The target is a MarR family winged helix-turn-helix transcriptional regulator from Bacillales. The site is mostly helical, with hydrophobic side chains lying among charged ones, and the binder is a nanobody.

Target sequence: MNPFDKYISTLLNQANTKIHTAVKNKIAPYQLAPEQSLILFVLRLEDGLTQKEIGELLGKDKANIARMAANLEEKGFIRREQDPESRRNLKLYLTPTGSKVYEEAYSVFEEYDALISNRLTPEELKQLKILLLKLMDF

Starting nanobody: EVQLVESGGGLVQAGGSLRLFCAASGFRLRLYWVAWLRQAPGKRREWVALIDVGDNTLYADSVKDRFTISRDNAKNTVSLQMNSLKPEDTAIYFCARLNYGGSPLWGQGTQVTVSS

Folding the sequences together gives this model.
Amino acid sequence: MNPFDKYISTLLNQANTKIHTAVKNKIAPYQLAPEQSLILFVLRLEDGLTQKEIGELLGKDKANIARMAANLEEKGFIRREQDPESRRNLKLYLTPTGSKVYEEAYSVFEEYDALISNRLTPEELKQLKILLLKLMDF
Amino acid sequence: EVQLVESGGGLVQAGGSLRLFCAASGFRLRLYWVAWLRQAPGKRREWVALIDVGDNTLYADSVKDRFTISRDNAKNTVSLQMNSLKPEDTAIYFCARLNYGGSPLWGQGTQVTVSS
């Protein structure tokens, strides 16, 4: 028996890897990795978040966030300022260039979400969301 | 300190209504998906309702059209309006903060008891 048919965790990982690879390839011309684009999405929701707050939201350690933030700042997509309440924390802000890049990256994510959604009926999409919520530590 | 606190539970007659509140401190609730779950005695915890960062909602079939989840970002709260309550809705109700990669943050729970 094919182990991918036996284990649901393997199928979930395979589906995730396929989507991630497709998005990565489509946003590479904007000099973004998919995980870096999540930082831009979060800052679009709330500008001036600290690296600690972004790490907590994305489930990533502060060092990982700091490395990605430094890269995004070097590209001119964000700027960082020292948090007046903590020398160890930097606040991140979108630049105008970063805001434009966010819109292009968001369009790619929407396109791939629509590609997945168009393979399923509305009822199947609802059930899939419910099933995934049940699997996410509930 | 980062925490969630549920309130608004109590004893109510079947057919009645209750409104539960989930208050967050130490973080901005608007940035997270928030879920309500419930656990009846001797049963597994089951999800009830979800609200995402864009205010899109999902409901378990057992509560659809009777319960409404909503967010108040100014008060840093999420609420659950529960109408047309049934004895089967009797449970401890919890709110949970979800993120992309970490374990959920749970509240302590609030008891809802629906008498016939």

Every structure and binding outcome described here is computed rather than measured. Residues are numbered sequentially along each chain, without an antibody numbering scheme.

In the starting model, CDR1 and CDR3 meet the target around E46, E53, E56 and L57, while CDR2 and the framework lie against its helix from K126 to K134. Each mutant is made from, and compared with, the best design so far, called the incumbent.

What does S103R in CDR3 do?

It leaves predicted affinity about the same, so the starting design stays. Neither serine nor arginine makes a lasting contact with the target. The salt bridge from binder R97 to target E56 disappears without evident cost.

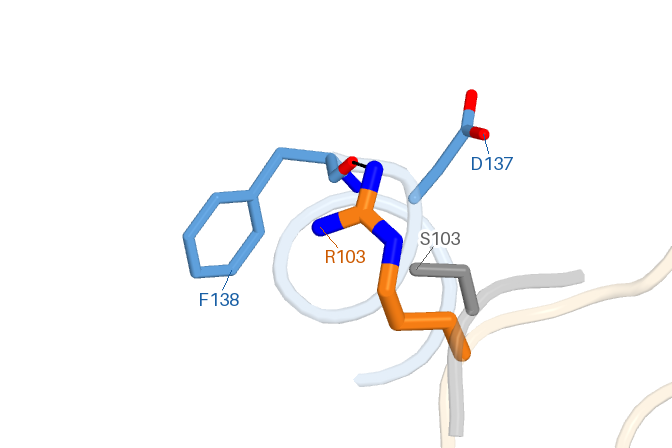
S103R is shown near target D137 and F138, with the old side chain gray, the new one orange and target residues blue. Throughout, dashed lines are the polar contacts of just the one model drawn; some don't hold up in repeat predictions, and the text doesn't count them.

How does Y32I/Y59E, which replaces tyrosines in CDR1 and CDR2, fare?

The pair is predicted to be harmless but no help, and is not kept. I32 only grazes target L57, where the tyrosine rested, and position 59 loses its faint contact with target K126. Binder Y100 and P104 gain packing on target F41 and F138, which may compensate.

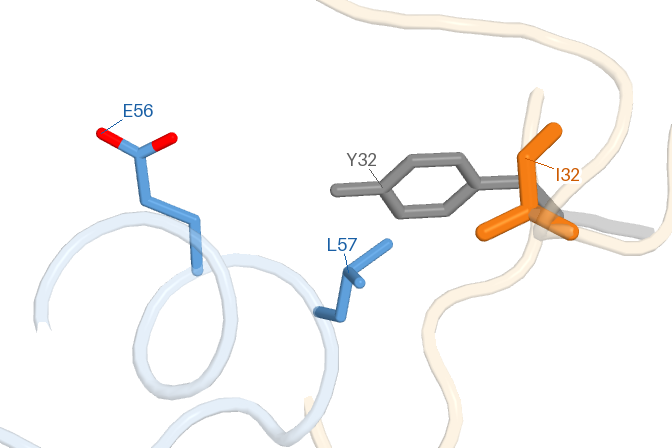
Y32I is shown beside target E56 and L57.

What happens with R28Y/Y100V, in CDR1 and CDR3?

This mutant is predicted to bind far worse and is discarded. In the incumbent, R28 forms salt bridges with target E46 and E53, while Y100 lies against target L58 and makes a backbone hydrogen bond with target L57. The mutant cannot be placed reliably, so lost charge pairing and reduced packing are only plausible causes.

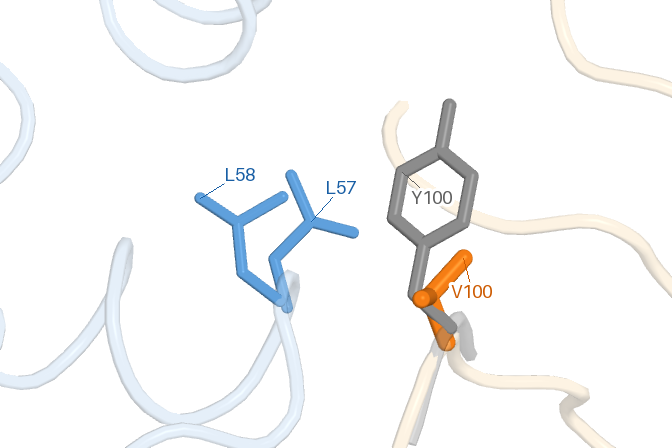
Y100V is laid onto the incumbent's pose, with target L57 and L58.

Does L58I in the binder's CDR2 make a difference?

Predicted binding hardly moves, and leucine stays. Isoleucine retains the contact with target K129 and adds target I130, while binder R97 loses its salt bridge. Either aliphatic shape seems to suit this helix.

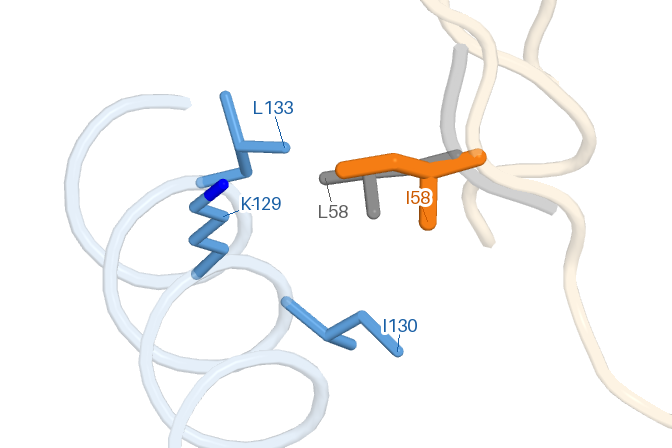
Binder L58I appears with target K129, I130 and L133.

What follows from R28G/N99M, in CDR1 and CDR3?

The combination is predicted to diminish binding and is dropped. Glycine gives up the salt bridges to target E46 and E53. Methionine rests against target E56 but cannot donate asparagine's hydrogen bond to that residue's backbone. Either polar loss could be responsible.

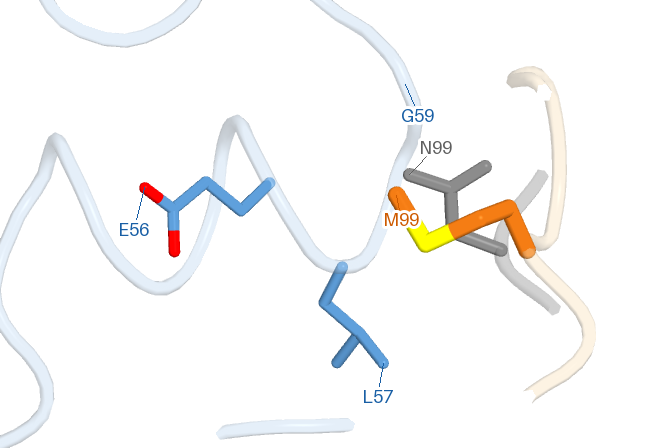
N99M is drawn with target E56, L57 and G59.

How does CDR3 take the negative charge of G102D?

The mutant ties with the incumbent in silico and is set aside. Glycine only brushes target G59, and aspartate finds no stable partner, so there is apparently little to lose or gain.

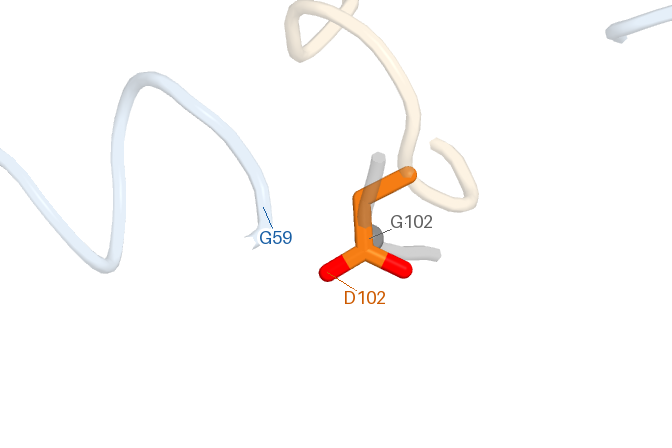
G102D is shown near target G59.

What is the effect of L31Y in CDR1?

It is predicted to be very harmful, and leucine remains. L31 nestles against target L49 and L57, whereas the tyrosine mutant has no dependable modelled placement. The larger, hydroxyl-bearing ring probably fits poorly among these leucines.

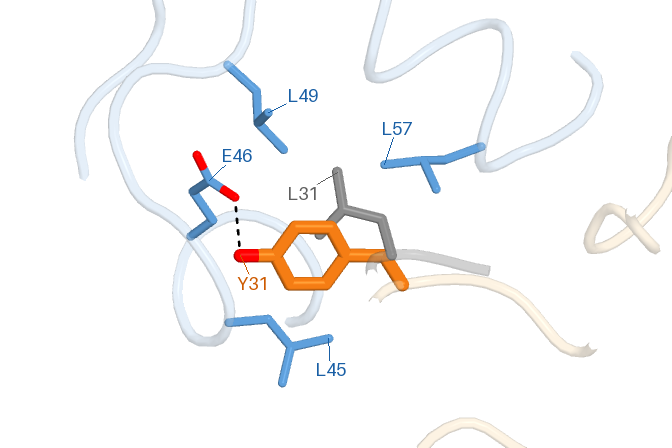
L31Y appears among target L45, E46, L49 and L57.

How does L98M in CDR3 compare with the incumbent?

Predicted affinity is essentially unchanged, and the mutation is not kept. Leucine has no lasting contact at this stage, and the longer methionine only skims target L133 and M136, probably too lightly to matter. Elsewhere, binder Y100 gains packing against target L57, and binder R97 loses its salt bridge.

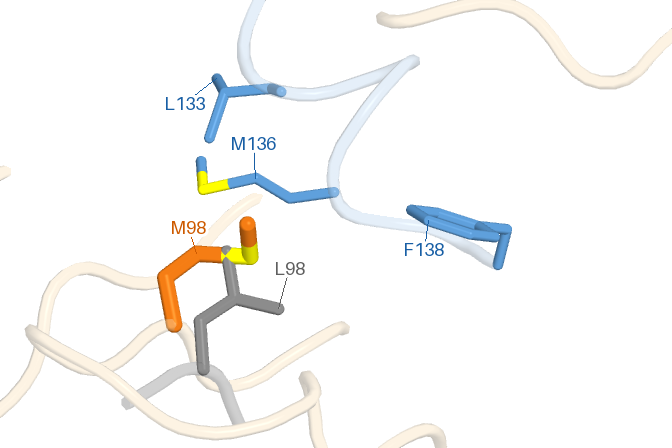
L98M is shown with target L133, M136 and F138.

What comes of G54F in CDR2?

It is predicted to boost binding, and this mutant becomes the incumbent. Glycine makes no persistent contact, but phenylalanine reaches target F41. With no other mutation present, the gain belongs to G54F, likely because a large side chain spans a gap to the target that glycine leaves open.

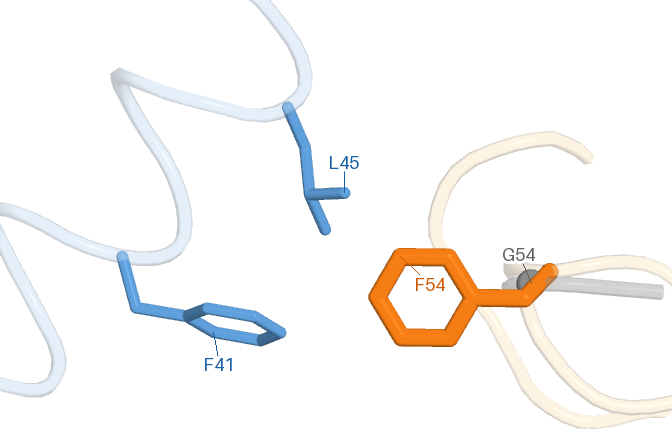
G54F is drawn with target F41 and L45.

What happens when Y100W/G101A enlarges two neighbouring residues in CDR3?

The mutant outperforms the incumbent in silico and replaces it, carrying G54F along. Tyrosine lies against target L38 and L58, whereas tryptophan spreads over target F41, V42, L45, L57 and L58 and keeps the backbone hydrogen bond to L57. A101, like the glycine before it, makes only glancing contacts. Binder A35 and A96 now meet target F138, while binder F54 loses its contact with target F41. Wider coverage of the hydrophobic patch is a plausible cause, but the two mutations cannot be credited separately.

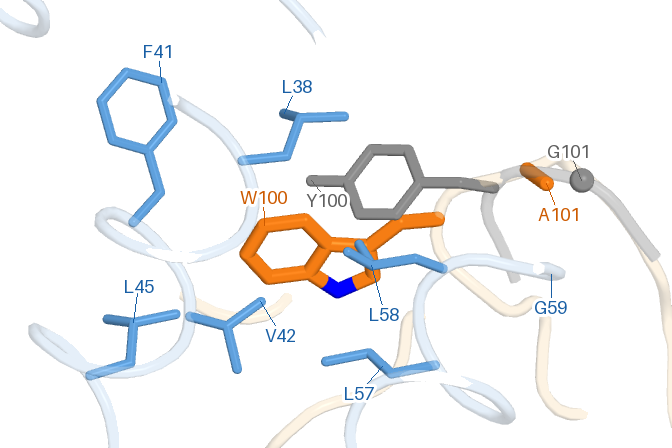
Y100W/G101A appears with target L38, F41, V42, L45, L57, L58 and G59.

Where does W100Y/P104L, also in CDR3, lead?

Predicted affinity is higher, so the incumbent now carries G54F/G101A/P104L. The restored tyrosine rests on target L38 and L57 with its backbone hydrogen bond intact. Proline at 104 lies against target F138, while leucine lies against target D137. Binder A35 and A96 also leave F138, but framework R45 gains a salt bridge with target D137, and framework W47 hydrogen-bonds to the backbone of target L133.

Replacing the rigid proline may let the framework settle differently against the end of the target chain, although neither mutation is tested alone. The tryptophan is evidently dispensable in this setting.

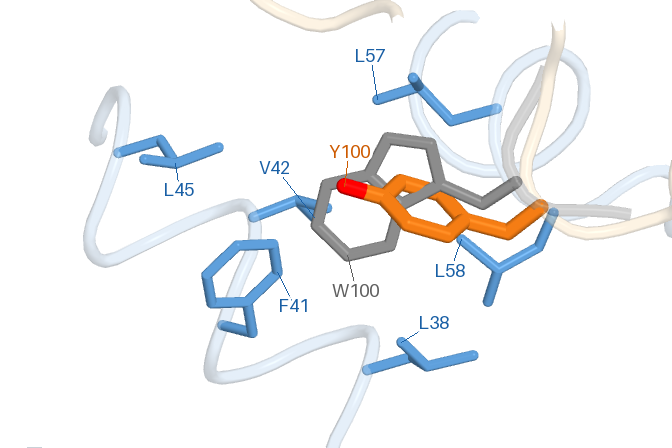
W100Y is shown among target L38, F41, V42, L45, L57 and L58.

What does Y32W/D55G do in CDR1 and CDR2?

It is predicted to bind about as well as the incumbent, which stays. Tryptophan keeps tyrosine's contact with target L57 and adds target E56, while neither residue at 55 engages the target steadily. Binder R28 loses its packing against target L49, as does binder Y100 against target L38 and L57, so gains and losses may cancel.

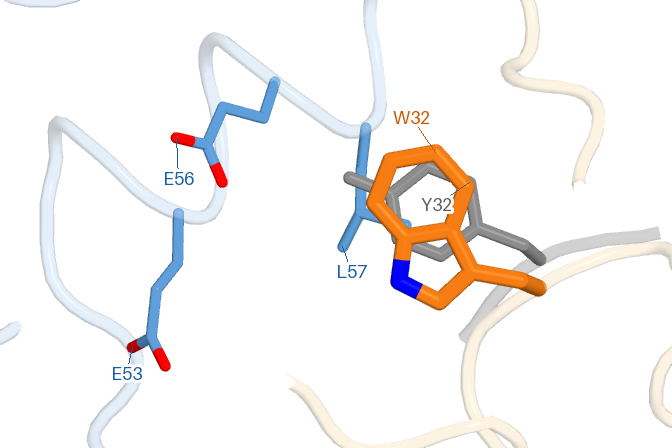
Y32W is drawn beside target E53, E56 and L57.

How does CDR2 respond when F54K trades a ring for a positive charge?

The swap is predicted to be harmless, with no gain, and phenylalanine is retained. In the incumbent, F54 sits against target F41 and L45. Lysine instead forms a hydrogen bond with target Y106. This suggests that reaching the target matters more here than being aromatic.

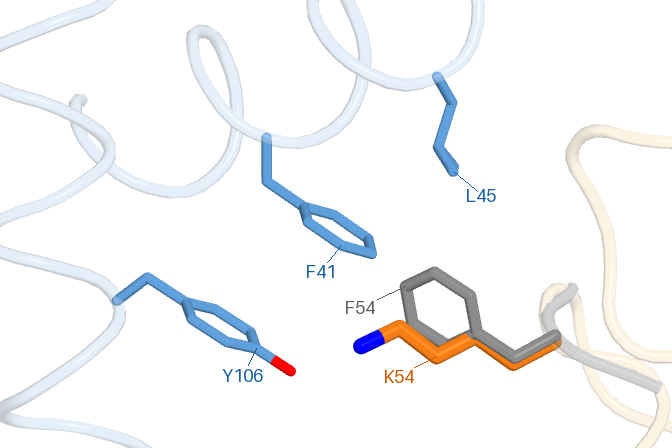
F54K appears with target F41, L45 and Y106.

What is the result of V53T, next door in CDR2?

The two designs are level in silico, and valine stays. Threonine has much the same branched shape and rests against target L45 as valine does, so its hydroxyl seems to be tolerated. Binder W47 loses its hydrogen bond to target L133 and its contact with target K134, but picks up target I130.

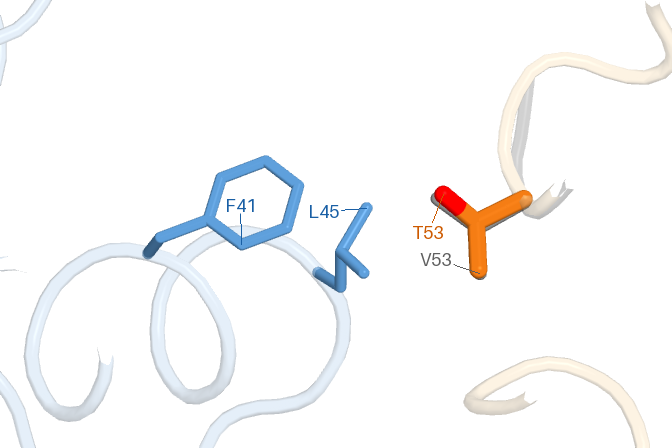
V53T is shown near target F41 and L45.

How does R28T/Y100F, in CDR1 and CDR3, perform?

It underperforms in silico and is dropped. Threonine only grazes target E46, giving up arginine's salt bridges to target E46 and E53 and its packing against target L49. Phenylalanine keeps the backbone hydrogen bond to target L57 and, though it no longer packs against that residue, touches target L38, F41, V42 and L58. Binder L50 also parts from target L133. Since the ring remains well engaged, the missing arginine is the likelier cause, though this pair does not isolate it.

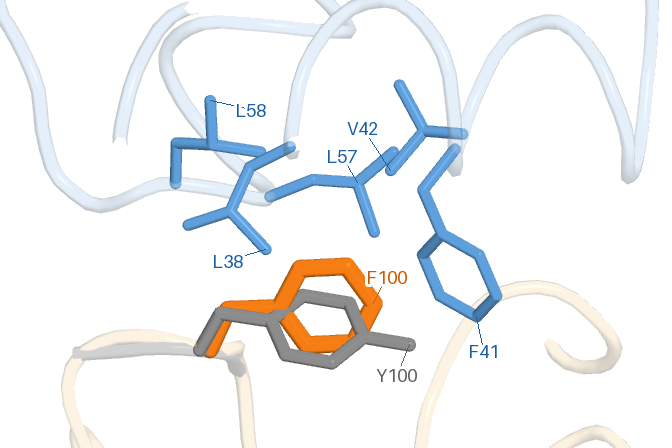
Y100F is drawn with target L38, F41, V42, L57 and L58.

The best design overall is G54F/G101A/P104L. It is predicted to bind far better than the starting nanobody, and its interface is modelled with confidence.

Final nanobody: EVQLVESGGGLVQAGGSLRLFCAASGFRLRLYWVAWLRQAPGKRREWVALIDVFDNTLYADSVKDRFTISRDNAKNTVSLQMNSLKPEDTAIYFCARLNYAGSLLWGQGTQVTVSS

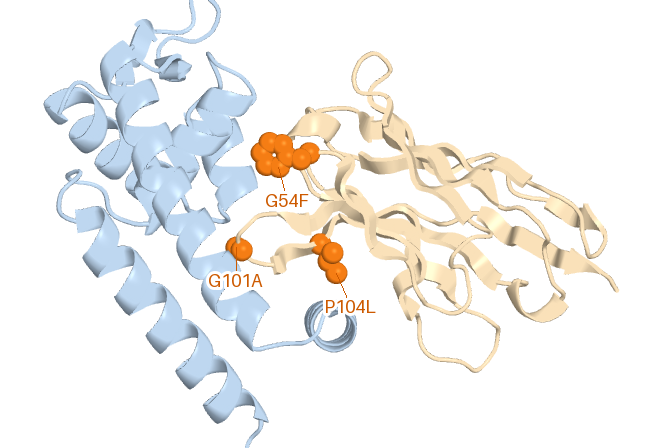
The whole final complex is shown with the target pale blue, the binder pale orange and the side chains that differ from the start as orange spheres.

The predictions favor a binder that covers the target's hydrophobic patch around L38, F41, L45 and L57 and pairs with the acidic residues beside it. In CDR1, that means arginines at 28 and 30 facing target E46, with R28 also reaching target E53, and leucine at 31. In CDR2, they favor a side chain at 54 long enough to reach the target, with phenylalanine and lysine doing about equally well. In CDR3, the favored designs keep asparagine at 99 and an aromatic residue at 100, both hydrogen-bonded to the target backbone, and alanine at 101 and leucine at 104 are predicted to help in combination. Framework W47 against target L133 and K134, and framework R45 paired with target D137, complete the modelled interface, though neither is tested by mutation.

The mutations tried at binder positions 32, 53, 55, 58, 59, 98, 102 and 103 make little predicted difference. What the predictions advise against is a bulky tyrosine at 31 and, most probably, giving up R28: every mutant lacking it is predicted to bind worse, although each also carries a mutation at 99 or 100.